# A nanobody against a bacterial glyoxalase family protein

The surface this nanobody covers on its target, a bacterial glyoxalase family protein, spans the end of a helix, the loop that follows it, and neighbouring strands and loops. It offers hydrophobic side chains, scattered charges and exposed backbone. All structures and binding effects here are model predictions, and experiments might show otherwise.

Target sequence: MKIDHIALYVKDLEVSKAFYETSFGAKSNELYHNPKTDLHTYFLSFDSGARLEIMWRPNLSERLDKIMNEGLIHLAFSVGSKEAVDALTQKIVNEGYVCFSPPRTTGDGYYESVILDPDGNMVEITI

Starting nanobody: QVQLQESGGGLVQAGGSLRLSCAASGNIDAIRIVGWYRQAPGKEREFVAAIIGRSREVYADSVKGRFTISRDNAKNTVYLQMNSLKPEDTAVYYCASNGGRYWGQGTQVTVSS

Co-folded model of the target and the binder:
């Protein structure tokens, strides 16, 4: 048993698709459109592991973000090395994305940073 | 299309305060995340602070406790209140939205000892 994919509603499919393609090497399938619901989706694949499904439909509500919300907190990407964590984090900051936590060693011994995607979701970059 | 304009930079003595403004015009409904970034000569761009949606605030460790970000939706303006300024805070400060899709022109902050 494995996680096949995780899904996000996003404000702008093409912005989110470009972010994950450019920063994390995602490969997208063709746009799916359900004409009954007006749901639009992409599946984003990575070198291995679960896929990321990004979805849009009419009348989505904006998330009301609060500090320390219950629920899903982040996605995490393994990028292979400390140097890759540092380099990718800086690239994303240079592109004007929010760095929630700079690269550092956590109390439990992981080396990671946390950035925000276009919709403000936490994305962890780890070895 | 959104346009961002920074203001409020200047020369200040160490320990002093400045308030930067990032005014947005155009299709402002496209803006969810507004961030402040800074770049000193010869250094890479550094994240400073951001406001996400209505109230979620994020700060770089180097500015926590000294800088406060806020949003006035009636004026379509994001503010960066900078207190206890240090010479190390000297940089051009930029506001940006939507992952750098929209950038301001920058405002110079110079902190003298």

Residues are numbered sequentially along each chain, not by an antibody scheme. Every swap is in the binder, and each round starts from the best design so far.

## CDR2 and its neighbours

Q: What does A50Y do in CDR2?

A: Predicted affinity falls. The binder's Ala50 rests against target Val98, and with tyrosine the model finds no reliable binding arrangement. The ring may not fit there.

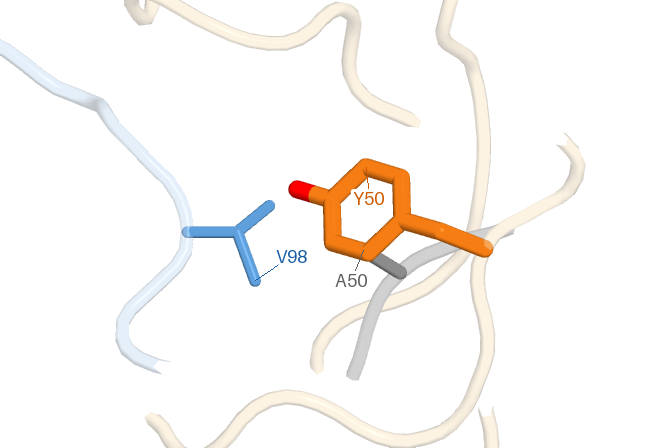
A50Y beside target Val98, with the old side chain gray, the new one orange and the target blue. Throughout, dashed lines are the polar contacts of just the one model drawn; the description keeps to bonds found in a majority of the models.

Q: How does R54W in CDR2 fare with G99L in CDR3?

A: The pair brings a predicted loss. Binder Arg54 lies against target Leu64, while binder Gly99 grazes target Glu95, Gly96 and Tyr97. With both made bulky and hydrophobic, the placement becomes uncertain, and neither swap can be singled out.

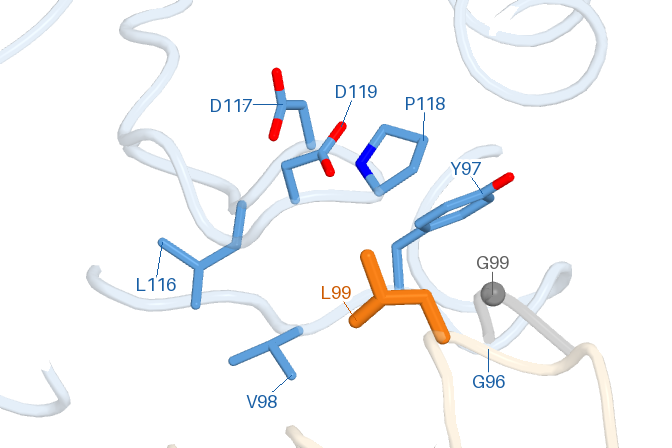
G99L with target Gly96, Tyr97 and Pro118.

Q: What about S55H, V58P and G99A together?

A: This variant is less likely to bind, by the model. His55 newly reaches target Asp65 and Lys66, and Ala99 meets target Tyr97 and Pro118. However, Pro58 keeps target Phe100 but releases Val98, and binder Gly100 loses its backbone hydrogen bond with target Glu95. Such losses may outweigh the additions.

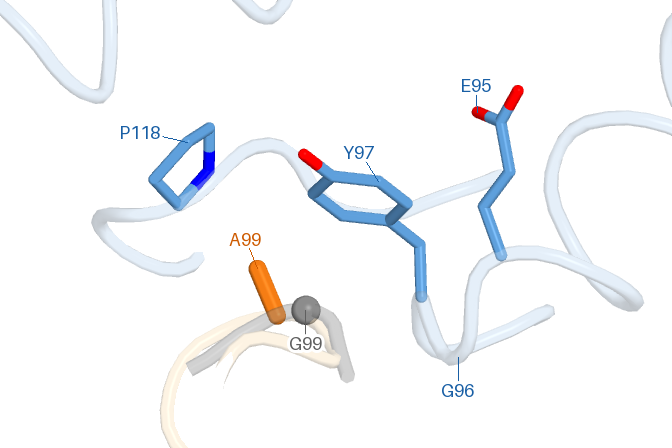
G99A with target Glu95, Gly96, Tyr97 and Pro118.

Q: What follows from A50R, G53A and V58I, all in CDR2?

A: Predicted affinity falls sharply. Binder Ala50 and Val58 both touch target Val98 beforehand, and the variant cannot be placed reliably. Crowding by the long Arg50 is plausible, though not isolated.

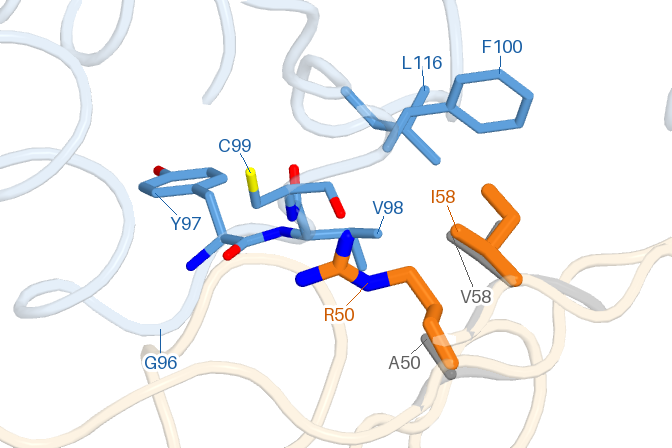
V58I and A50R laid onto the earlier pose, near target Val98 and Phe100.

Q: And I52A, G53H and S55Y in the same loop?

A: The predicted loss is large. The swaps trim binder Ile52, which contacts target Leu116, and add rings where there was little or no contact. No dependable complex emerges to show which matters.

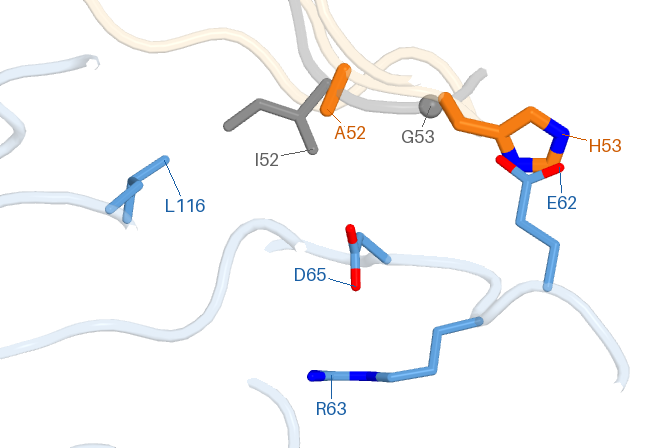
G53H and I52A laid onto the earlier pose, near target Glu62 and Leu116.

Q: What happens with R56Q in CDR2 and G100Y in CDR3?

A: Predicted affinity rises sharply, and both swaps are carried forward. Arg56 hydrogen-bonds to the backbone of target Gly120 but sits near the target's like-charged Arg63. Neutral Gln56 instead lies against target Lys66 and Ile67, while Tyr100 gives up the backbone bond with target Glu95. Relief of repulsion may explain the gain, although binder Arg32 now approaches that same arginine and neither swap is tested alone.

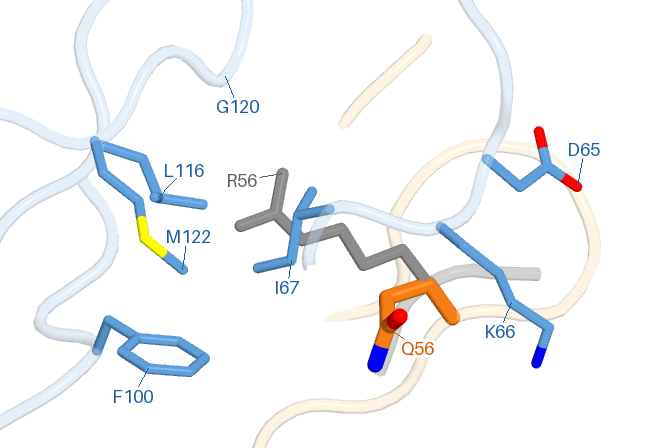
R56Q with target Lys66, Ile67 and Gly120.

Q: How do I33F in CDR1 and A50D and V58Y in CDR2 fare?

A: They bring a large predicted loss. Binder Ala50 and Val58 meet target Val98 and Phe100, a hydrophobic patch that may tolerate neither charge nor extra bulk, and binder Ile33 lies close by. The new contacts are too uncertain to read.

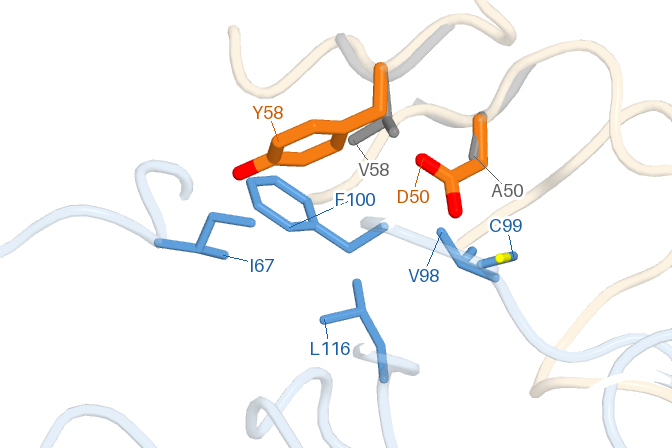
V58Y and A50D laid onto the earlier pose, near target Val98 and Phe100.

## CDR3, CDR1 and the target's backbone

Q: What does Y100V do by itself?

A: It gives a predicted gain and is kept. Tyr100 only brushes target Glu95, whereas Val100 restores the backbone-to-backbone hydrogen bond. The smaller side chain probably lets the main chains approach.

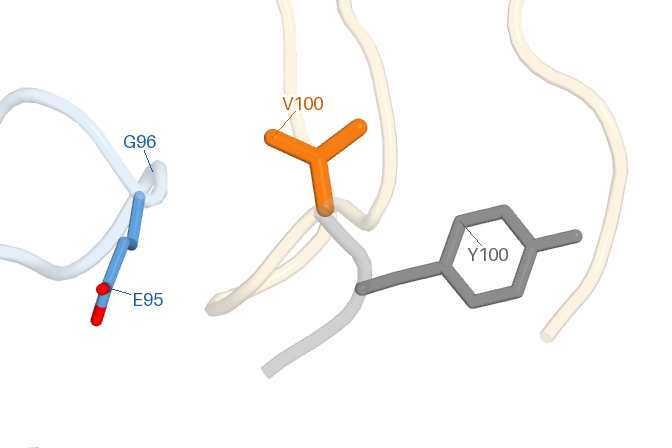
Y100V with target Glu95 and Gly96.

Q: What about N98Y, nearby in CDR3?

A: Predicted affinity falls steeply. Asn98 touches target Tyr97 and hydrogen-bonds to the backbone of target Asp117 and Pro118. Tyr98 touches more of the target and bonds to its Val98 and Leu116 backbone, but binder Gly99 loses its bond with target Gly96. The ring may displace its own loop.

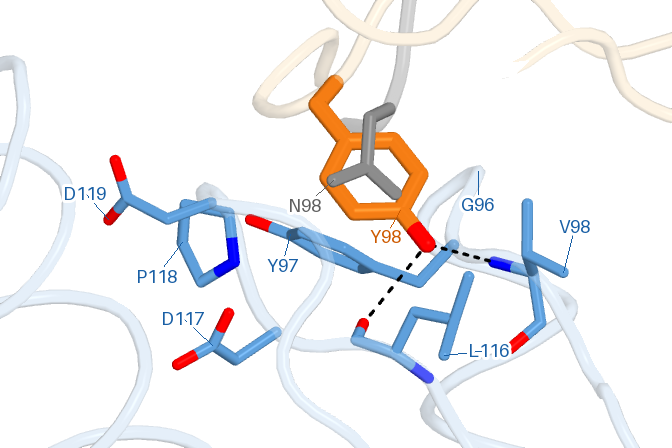
N98Y with target Tyr97, Val98 and Leu116 through Asp119.

Q: What comes of R32K and I33N in CDR1?

A: The nanobody is far less likely to bind, by the model. Arg32 hydrogen-bonds to the backbone of target Leu64 and Asp119, whereas Lys32 forms a salt bridge with target Glu62. Binder position 33 stays peripheral. The nanobody shifts, and its framework Tyr37 loses contacts with target Gly96 and Tyr97. Lysine may be unable to bridge loops as arginine's branched tip does.

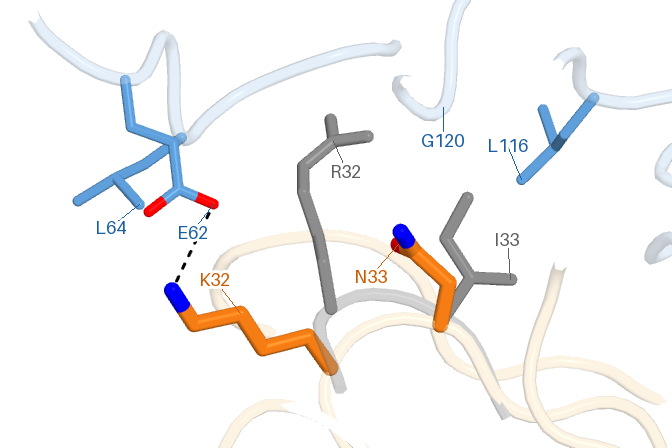
R32K and I33N near target Glu62 and Leu64, with the old binder laid onto the new pose.

Q: How do A30N, V58I and N98Q, one in each CDR, turn out?

A: Predicted affinity rises, and all three stay. Asn30 drops a backbone bond to target Lys11, while Ile58 spans target Val98 as well as Phe100. Gln98, slightly longer than asparagine, keeps target Tyr97 and bonds to the backbone of target Val98, Leu116 and Asp117. Extra reach at 58 or 98 could be responsible.

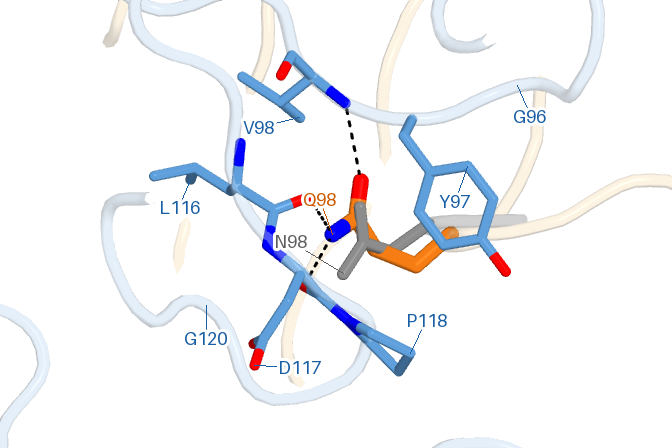
N98Q with target Tyr97, Val98, Leu116 and Asp117.

Q: What do Q98Y and V100G do together?

A: The result is a predicted loss. Tyr98 lacks glutamine's backbone bonds and only skims target Lys11 and Tyr97. Gly100 keeps the hydrogen bond with target Glu95 but lacks valine's side-chain contact.

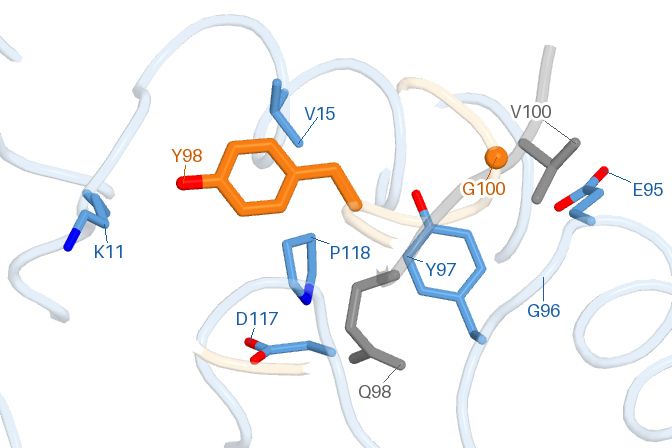
Q98Y and V100G with target Lys11, Glu95 and Tyr97.

Q: And Q98Y alone?

A: Predicted affinity falls sharply. Tyr98 retains glutamine's hydrogen-bond partners and touches more of the target, yet binder Tyr37 loses its bond to target Val98, and binder Val100 no longer nestles against target Glu95. Again, accommodating the ring seems to cost contacts elsewhere.

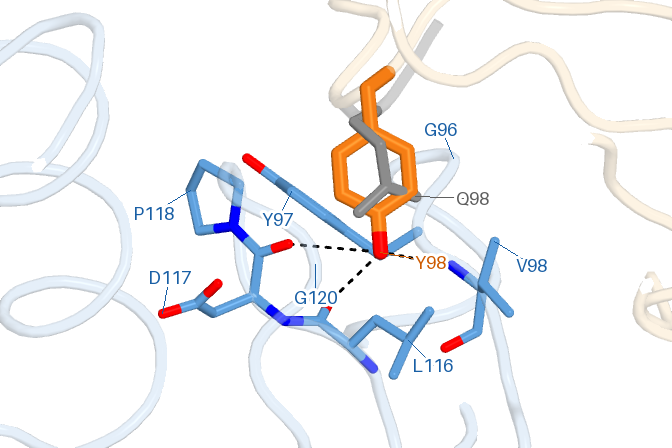
Q98Y with target Tyr97, Val98, Leu116 and Pro118.

## Across the binding face

Q: What is the effect of I33S, R54Y and G99S, spread over the CDRs?

A: A large predicted loss follows. The backbones of binder Arg54 and Gly99 hydrogen-bond to target Asp65 and Gly96 respectively, and binder Ile33 makes only light contact. The variant has no trustworthy placement, so the cause stays open.

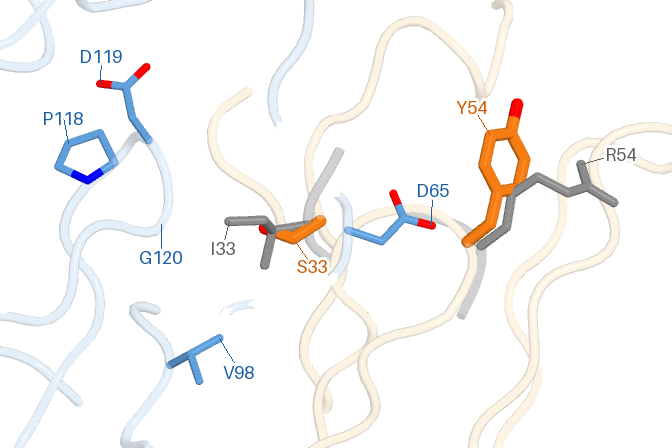
I33S and R54Y laid onto the earlier pose, near target Asp65 and Asp119.

Q: What does I52N do in CDR2?

A: By the model, binding becomes much less likely. Ile52 sits against target Asp65 and Ile67, while Asn52 holds no lasting contact, and binder Arg32 lets go of target Arg63 and Leu64. A hydrophobic side chain here appears to support the hold on this target loop.

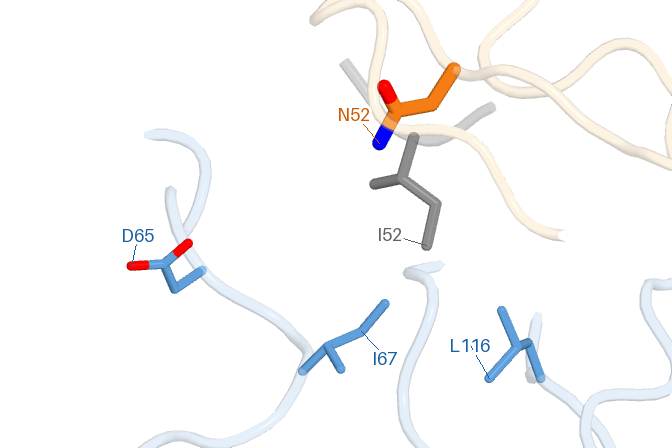
I52N with target Asp65, Ile67 and Leu116.

Q: How about A96R, at the base of CDR3?

A: Predicted affinity falls a long way. Binder Ala96 just reaches target Gly96, and with arginine the model cannot settle on a complex. There may be too little room for a long, charged side chain.

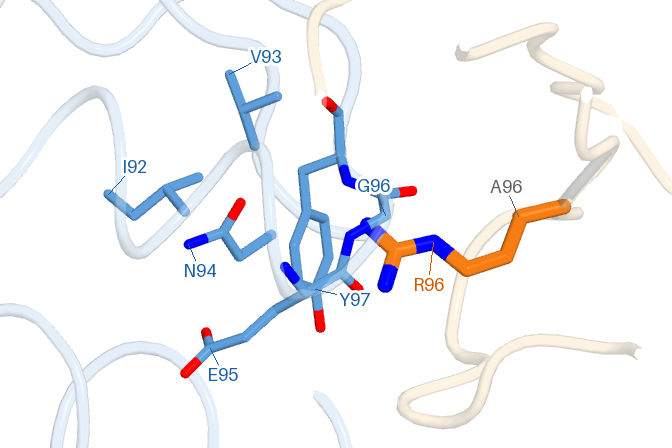
A96R laid onto the earlier pose, near target Ile92 through Tyr97.

Q: What happens with I52K and I58R in CDR2?

A: The predicted loss is again large. The nanobody shifts, and Lys52 leaves target Asp65 and Ile67 for Phe100 and Met122. Arg58 loses target Val98 and approaches target Arg104. Lost hydrophobic contact and charge repulsion may both contribute.

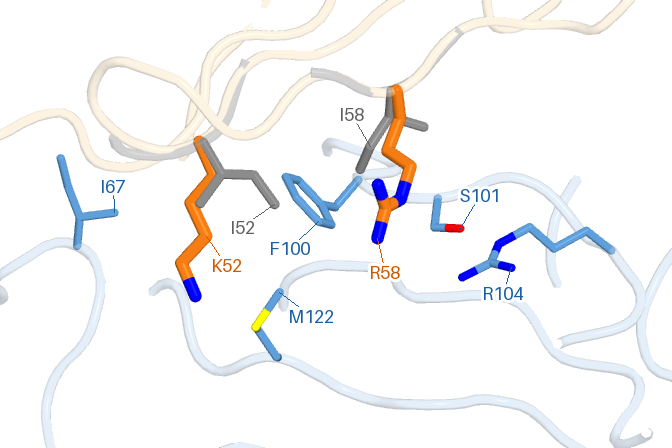
I58R and I52K near target Phe100, Arg104 and Met122, with the old binder laid onto the new pose.

Q: What does A50Q do in CDR2?

A: Predicted affinity falls steeply. Alanine's contact with target Val98 gives way to an uncertain placement, as in every variant that enlarges binder position 50. Limited space is the simplest inference.

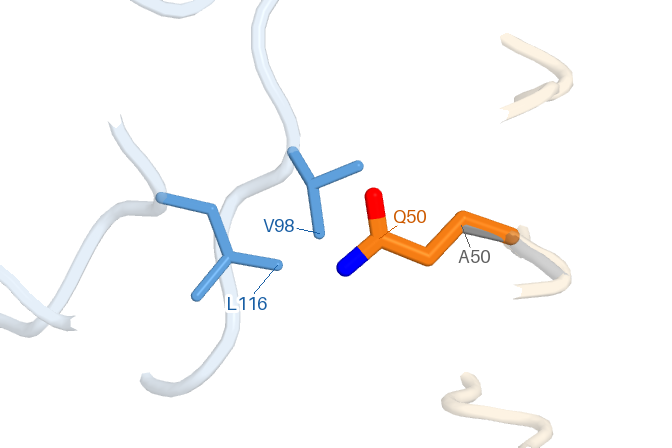
A50Q laid onto the earlier pose, near target Val98 and Leu116.

## The whole interface

The best design overall comes from round 11 and carries A30N, R56Q, V58I, N98Q and G100V. Its predicted affinity is far above that of the start, and its interface is modelled with confidence.

Final nanobody: QVQLQESGGGLVQAGGSLRLSCAASGNIDNIRIVGWYRQAPGKEREFVAAIIGRSQEIYADSVKGRFTISRDNAKNTVYLQMNSLKPEDTAVYYCASQGVRYWGQGTQVTVSS

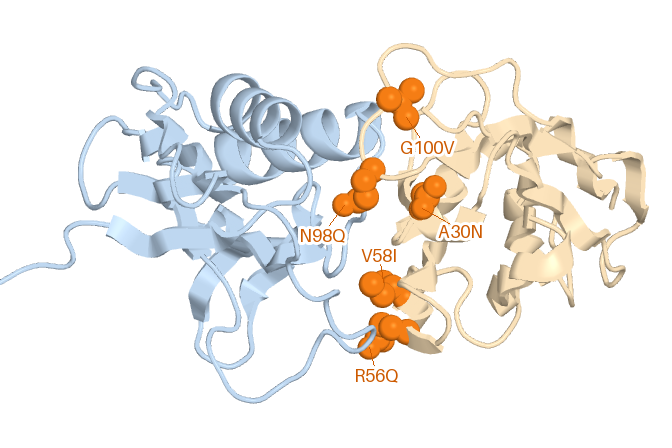
The final complex, with the target pale blue, the binder pale orange and side chains that differ from the start as orange spheres.

The predictions favor a binder that hydrogen-bonds to this target's exposed backbone. Binder Arg32, Tyr37 and Gln98 do so through their side chains, and Gly99 and Val100 through their main chain. Valine suits position 100 better than tyrosine does. Framework Glu44, Arg45 and Trp103 cover the end of the target's helix.

They also favor closely fitting nonpolar side chains. Binder Phe47, small Ala50 and Ile58 cover the target's stretch from Val98 to Phe100. Binder Ile52, with neutral, polar Ser55 and Gln56, holds the target's loop from Asp65 to Ile67.

The predictions disfavor larger residues at binder position 50, arginine at 96, tyrosine at 98 and asparagine at 52. Combined swaps also suggest avoiding lysine at 32 and positive charge at 52, 56 or 58. A side chain that gains contacts of its own can still lower predicted affinity when its neighbours lose theirs.